Substitutions in a nanobody against a SprT-like protein

The target is a SprT-like domain-containing protein from Candidatus Curtissbacteria, possibly a single domain of it: MRSDQWLEDKLDFLLRKYFANVKIKEPIEIKWGRNAKYRFGSIKLLKPRGLKFITKRSKPQKSIVTITSMFKDEKIPVAVVEYTIAHELCHYSHGFSSSNKRLFRHPHHGGVINQELTQRGAEELIAPFKTWLKSYRAKIRERRIKF

The starting nanobody, numbered sequentially rather than by an antibody scheme: QVQLQESGGGLVQAGGSLRLSCAASGGTRRLSIMAWFRQAPGKAREFAAGIRIRSGATDYEDSVKGRFTISRDNAKNTMYLQMNSLKPEDTAVYYCAAGENYNVDAPFEEDDFFYWGKGTQVTVSS

Structure prediction before any mutation:
């Protein structure tokens, strides 16, 4: 089972390797979420409740990346987890769930994410993710028809 | 959550020396940059010295080059500022700051720092 530390190490690795030129406007945290079977990752910006409750000398908001706990299973390829995190970091850089300027009307606008991953040198994550996803979708359809 | 605690400030005569310390605690794992900023009375806070945690690369504001030396003890998560040949113009509150910037060639910018200490007063008398 992949640990919390393993997941944090992956975030650090991806930020340094592929996202070094992205302005980090607030701390980015990462955690395992529920065992979601369809939504593998998400990112949200947590704003403090009113500035009156937060210390005045620190930036009080943070962005939280949540990854499905289904990916704690080491049978899931590492590249699949890395792709999922990198996908959320692309949203961060585009201004979704971050203080960065919003660059697109919708977070899942077409091929923008995979184009950005390619430009960042992370294209090596795309094919393994697509291959795994195809197999995974077939497995889920098989379960539903066994009924 | 990261917490920063400065120490080592005080009163010193011109030409003297002080060493400031900044102890970092909490979730310090992803901090990539640390710096000292200073604020003289009635003036804006300004960059004084910065260090990149992994490489150890440093940078200094021009007025302190050759007199100030920033360093870090990685085992203790503690940053230091050795201040030599102090001048009355160095009188300020000195703030420890920490943040993230993974671009090793980028200059240190104040908005890259998320965490700030309370500051320590340095007073240089003539």
């Amino acid at each position: 089972m992949r640990s919390d530390q393993w997941l944090e190490d992956k975030l650090d690795f991806l930020l340094r390797k592929y996202f070094a030129n992205v302005k980090i406007k607030e701390p980015i945290e990462i955690k395992w979420g529920r065992n979601a079977k369809y939504r593998f990752g998400s990112i949200k910006l947590l704003k403090p409740r009113g500035l009156k409750f937060i210390t005045k000398r620190s930036k009080p908001q943070k962005s939280i990346v949540t990854i499905t706990s289904m990916f704690k299973d080491e049978k899931i390829p590492v590249a699949v987890v890395e792709y999922t995190i990198a996908h959320e970091l692309c949203h961060y850089s585009h201004g979704f769930s971050s203080s960065n300027k919003r660059l697109f009307r919708h977070p899942h606008h077409g091929g923008v994410i995979n184009q950005e991953l390619t430009q960042r040198g992370a294209e090596e994550l795309i094919a393994p993710f697509k291959t795994w996803l195809k197999s995974y979708r077939a497995k889920i359809r098989e379960r539903r028809i066994k009924f | 959550q990261v917490q920063l605690q400065e120490s080592g400030g005080g009163l010193v005569q011109a030409g003297g020396s002080l060493r400031l310390s900044c102890a970092a605690s909490g979730g310090t794992r992803r901090l990539s940059i640390m710096a000292w900023f200073r604020q003289a009375p009635g003036k804006a806070r300004e960059f004084a010295a910065g260090i990149r945690i992994r490489s150890g690369a440093t940078d200094y504001e021009d007025s302190v080059k050759g007199r100030f030396t920033i360093s870090r003890d990685n085992a203790k998560n503690t940053m230091y500022l050795q201040m030599n040949s102090l001048k009355p113009e160095d009188t300020a509150v000195y703030y420890c700051a920490a943040g993230e910037n993974y671009n090793v060639d980028a200059p240190f910018e104040e908005d890259d720092f998320f965490y700030w200490g309370k500051g320590t007063q340095v007073t240089v008398s003539s």

All structures and outcomes here are computed, not measured.

The first design is p.Asp112Gly/p.Phe114Tyr, in the binder's CDR3. Asp112 forms a salt bridge with target Lys23, and Phe114 lies along target Ile24 through Pro27. Predicted binding is far worse than for the parent, here the starting nanobody. No reliable pose emerges, so the lost charge, glycine's flexibility or the added hydroxyl could each be responsible.

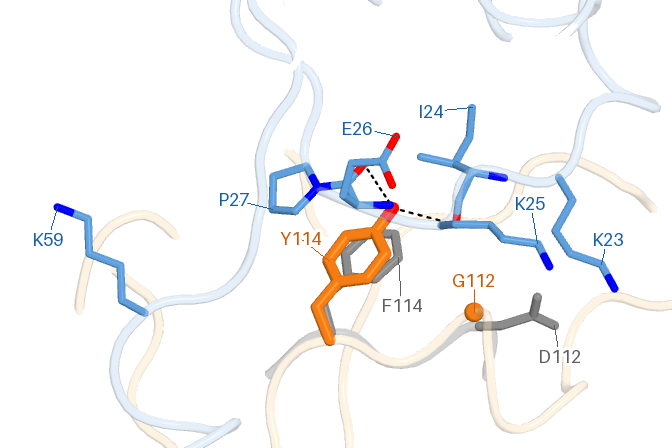
The p.Asp112Gly/p.Phe114Tyr sites near target Lys23 through Pro27, with old side chains gray, new ones orange and target residues blue. Only one of the repeated predictions is pictured each time, with dashes for its possible hydrogen bonds; the text counts only contacts that most of the models share.

Next, p.Asn101Asp/p.Phe113Val changes CDR3 residues with no steady target contact. Modelled engagement drops sharply, leaving the placement uncertain. Contacts don't explain this; perhaps these residues shape the loop.

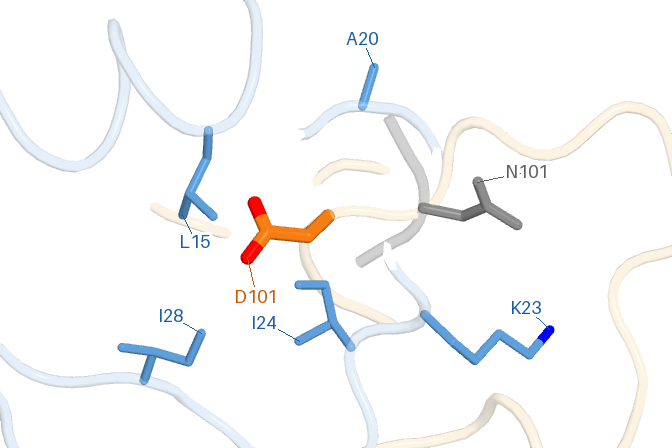
p.Asn101Asp overlaid on the parent's pose near target Ala20, Lys23 and Ile24.

In p.Arg29Ser/p.Asp111Ser, both old residues form salt bridges: Arg29 in CDR1 with target Asp9, Asp111 in CDR3 with target Lys23. Predicted binding is about unchanged, and the parent stays. Ser29 makes no lasting contact, while Ser111 hydrogen-bonds to the lysine. Binder Glu109 and Asp112 probably supply enough negative charge there.

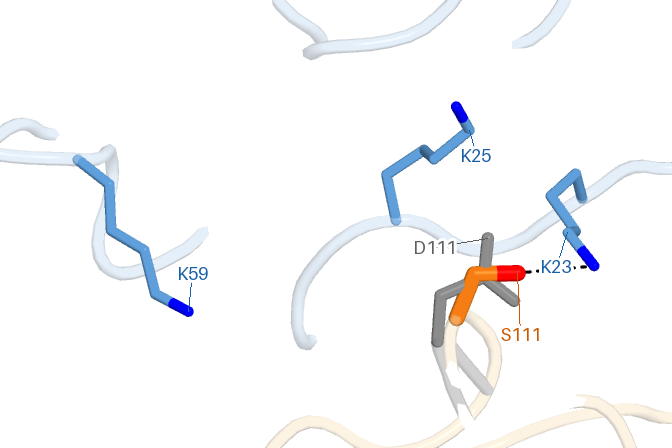
p.Asp111Ser with target Lys23, Lys25 and Lys59.

With p.Arg54Asn/p.Tyr102Met, Arg54 in CDR2 starts against the like-charged target Arg16, and Tyr102 in CDR3 covers target Leu15, Arg16, Ala20 and Ile24. Expected affinity falls steeply, with no dependable pose. Flexible methionine may replace a flat ring poorly, though Asn54 could also contribute.

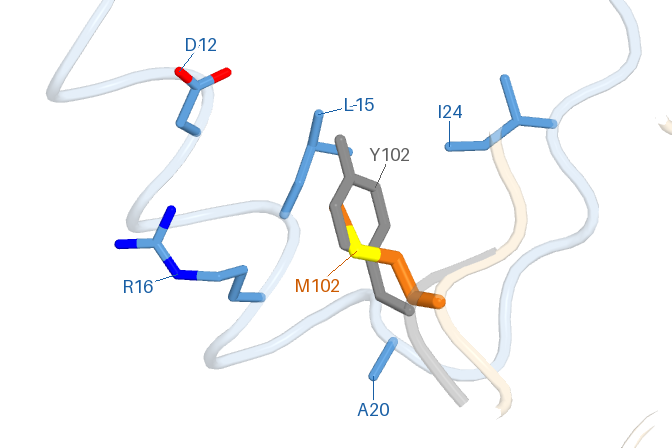
p.Tyr102Met with target Leu15, Arg16, Ala20 and Ile24.

p.Arg29His/p.Arg54Asp replaces the binder arginines facing target Asp9 and Arg16. This design is predicted to be roughly indistinguishable from the parent, which stays. His29 only grazes target Gln5, Glu8 and Asp12, while Asp54 forms a salt bridge with target Arg16. One bridge gained may offset one lost.

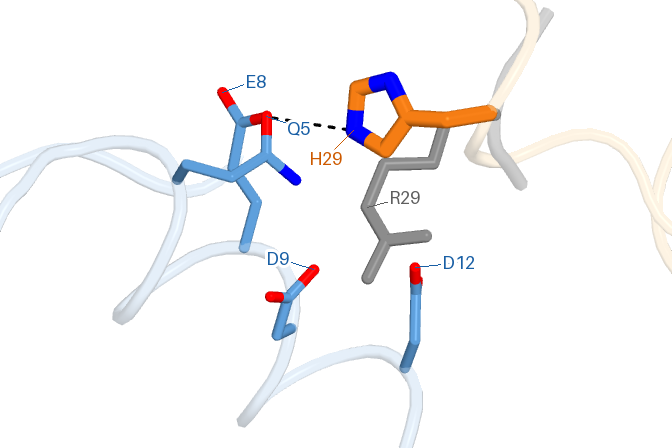
p.Arg29His with target Gln5, Glu8, Asp9 and Asp12.

p.Tyr102His/p.Asp112Ser changes the ring over target Leu15, Arg16, Ala20 and Ile24, and an aspartate paired with target Lys23. The computed outcome is positive for binding, and this becomes the parent. His102 keeps the helix contacts but not target Ile24, which Ser112 brushes. Thinner contacts don't explain the gain, and neither substitution can be credited alone.

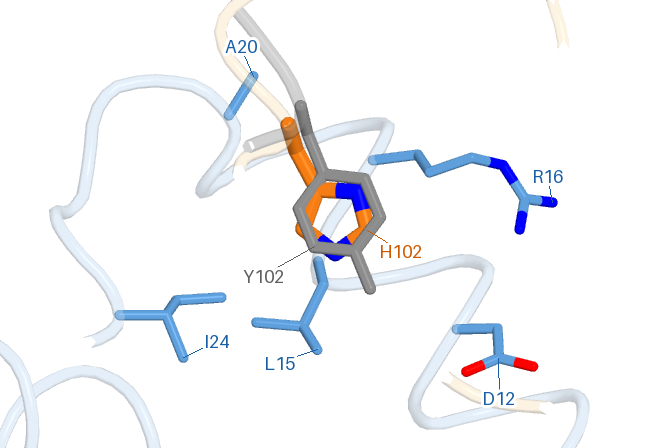
p.Tyr102His with target Leu15, Arg16, Ala20 and Ile24.

On that parent, p.Ala57Ser/p.His102Tyr alters a CDR2 alanine without steady contact and the histidine on target Leu15, Arg16 and Ala20. Modelled engagement is greatly reduced, and no pose is convincing. Since the starting nanobody docks with Tyr102, either Ser57 is disruptive or the tyrosine depends on its neighbors.

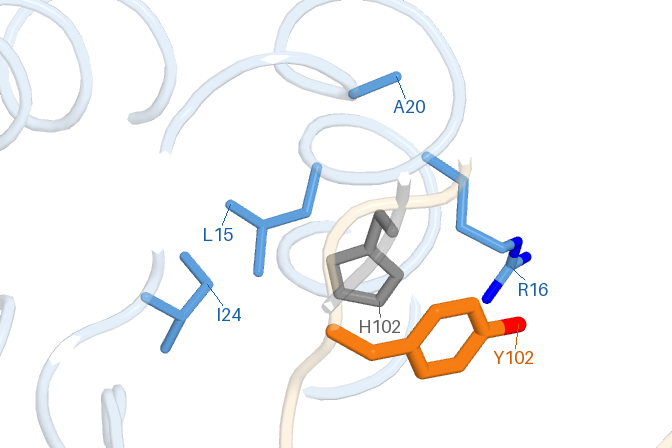
p.His102Tyr with target Leu15, Arg16, Ala20 and Ile24.

p.Asn101Ile/p.Phe114Met pairs the noncontacting Asn101 with the ring along target Ile24 through Pro27. Predicted binding is much weaker, without a settled pose. That stretch may need phenylalanine's flat face, or Ile101 may disturb CDR3.

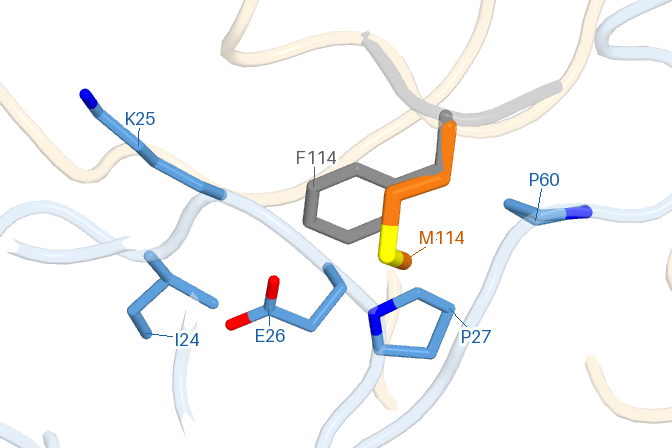
p.Phe114Met overlaid on the parent's pose beside target Ile24 through Pro27 and Pro60.

In p.His102Ile/p.Asp111Asn, the old residues touch the target's Leu15, Arg16 and Ala20 patch and its Lys23, respectively. Expected affinity is far lower, and the placement is unresolved. Branched isoleucine may fit the helix poorly. Serine was tolerated at 111, but with Asp112 already gone, losing this charge could matter more.

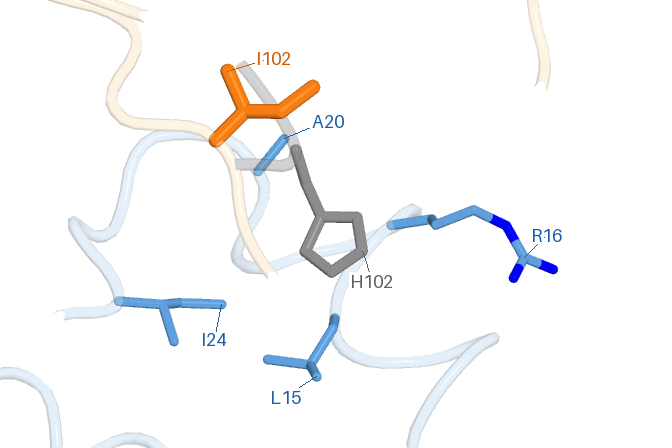
p.His102Ile overlaid on the parent's pose beside target Leu15, Arg16, Ala20 and Ile24.

p.Arg29Tyr/p.Asn101Asp replaces an arginine that now bridges target Glu8 and Asp9, plus the noncontacting asparagine. The prediction is much looser binding, with no trustworthy pose. Smaller residues were tolerated at 29 in the earlier parent, so tyrosine's bulk is a suspect, as is Asp101, shared with another poor design.

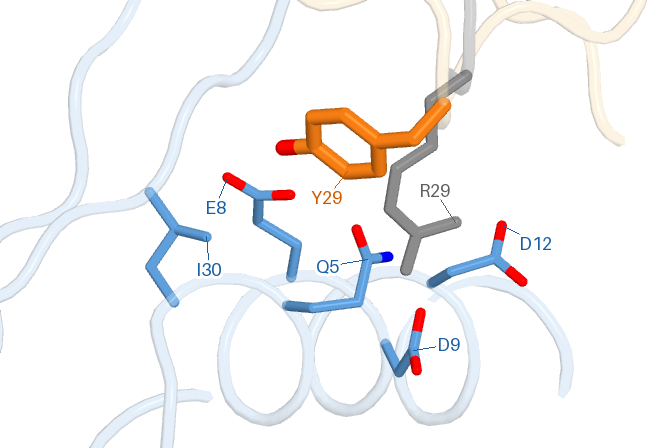
p.Arg29Tyr with target Gln5, Glu8, Asp9 and Asp12.

p.Arg29Tyr/p.Phe114Val changes that same arginine and the phenylalanine along target Ile24 through Pro27. Computed binding is strongly reduced, and the model cannot place the nanobody reliably. Valine probably covers too little of the loop, but Tyr29 confounds the comparison.

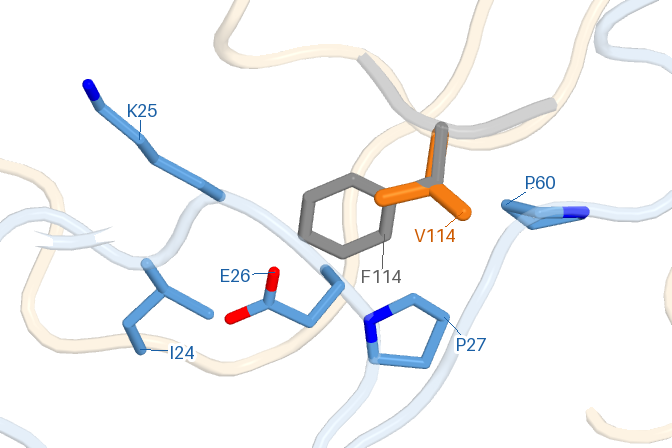
p.Phe114Val overlaid on the parent's pose beside target Ile24 through Pro27 and Pro60.

Next is p.Arg30Phe/p.Arg54Asp. Arg30 in CDR1 rests on target Leu11, forms a salt bridge with target Asp12 and hydrogen-bonds to the target's Ile28 backbone; Arg54 sits near target Arg16. Modelled engagement falls far below the parent's, with no clear pose. Asp54 was tolerated before, which points toward Phe30, whose ring can make neither polar interaction.

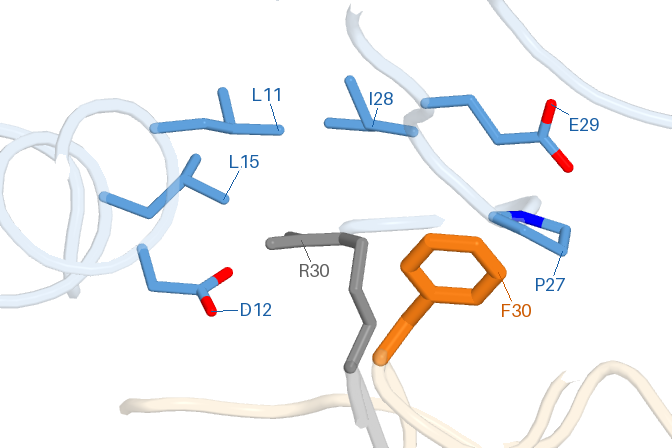
p.Arg30Phe with target Leu11, Asp12 and Ile28.

p.Arg54Asn/p.Asn103Ser replaces the arginine near target Arg16 and a CDR3 residue bonded backbone to backbone with target Ala20. Predicted binding is reduced, though less drastically, and the pose is doubtful. Serine could make the same backbone bond, so the cause may be loop shape or Asn54.

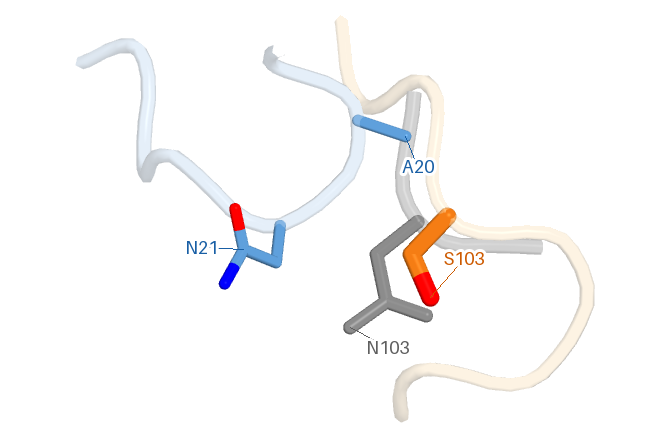
p.Asn103Ser with target Ala20 and Asn21.

p.Arg30Phe/p.Tyr115Asn changes the arginine engaging target Leu11, Asp12 and Ile28, and a CDR3 tyrosine lying on target Pro27 and Pro60. Expected affinity drops heavily, with no credible pose. This again implicates Phe30, although losing ring-on-proline packing may contribute.

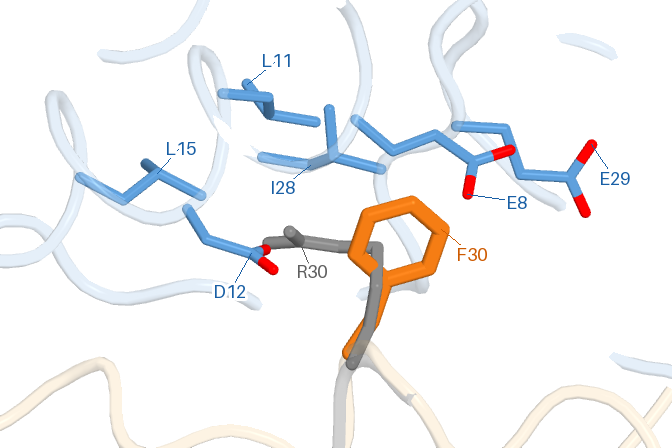
p.Arg30Phe overlaid on the parent's pose beside target Leu11, Asp12 and Ile28.

In p.Glu100Tyr/p.His102Tyr, Glu100 in CDR3 starts against target Ile24, and His102 against target Leu15, Arg16 and Ala20. Binding is predicted to be much tighter, making this the parent. Tyr100 touches target Ile24 and Pro27, while Tyr102 keeps the helix contacts, reaches target Ile24 and hydrogen-bonds to target Asp12. Binder Ser112 gains a hydrogen bond to target Lys23, Arg30 shifts its packing from target Leu11 to Glu8, and Tyr115 leaves target Pro27. A ring plausibly suits this nonpolar patch better than glutamate. Tyr102 fared badly alongside Glu100 and Ser57, so Tyr100 may be decisive, but no design isolates it.

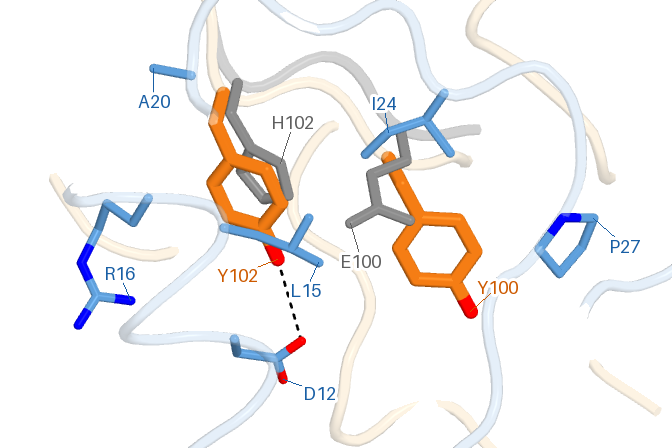
p.Glu100Tyr/p.His102Tyr with target Asp12, Leu15, Arg16, Ala20, Ile24 and Pro27.

That design is the best overall, with a confident modelled interface and far better predicted binding than the start. Its net changes are p.Glu100Tyr/p.Asp112Ser: QVQLQESGGGLVQAGGSLRLSCAASGGTRRLSIMAWFRQAPGKAREFAAGIRIRSGATDYEDSVKGRFTISRDNAKNTMYLQMNSLKPEDTAVYYCAAGYNYNVDAPFEEDSFFYWGKGTQVTVSS

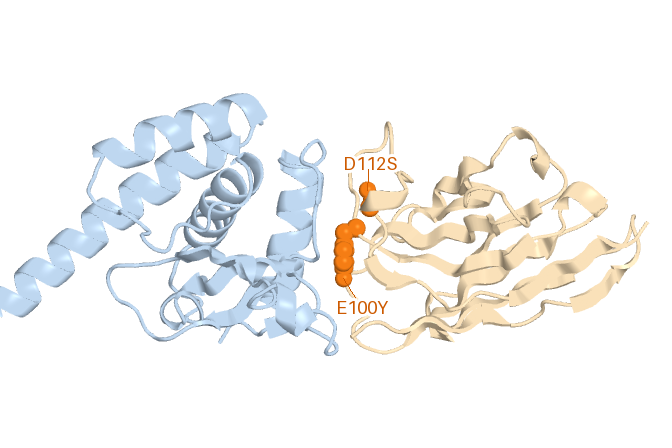
The final complex, target pale blue and binder pale orange, with side chains that differ from the start as orange spheres.

For this target, the predictions favor aromatic CDR3 side chains: Tyr100 over target Ile24 and Pro27, Tyr102 against the helix around target Leu15, and Phe114 along target Ile24 through Pro27. Histidine also serves at 102. They favor binder Arg30 for target Asp12 and the Ile28 backbone, with Arg29, more replaceable, facing target Glu8 and Asp9. Target Lys23 suits acidic or polar partners, here Glu109, Asp111 and Ser112, and binder Asn103 holds the backbone bond to target Ala20.

Because substitutions came in pairs, the cautions are tentative. On the binder, the predictions disfavor nonaromatic residues at 102 or 114, tyrosine at 114 or 29, phenylalanine at 30 and asparagine at 54. Designs changing Ala57, Asn101 or Phe113 also fare poorly, so lacking a target contact does not make a position safe to change.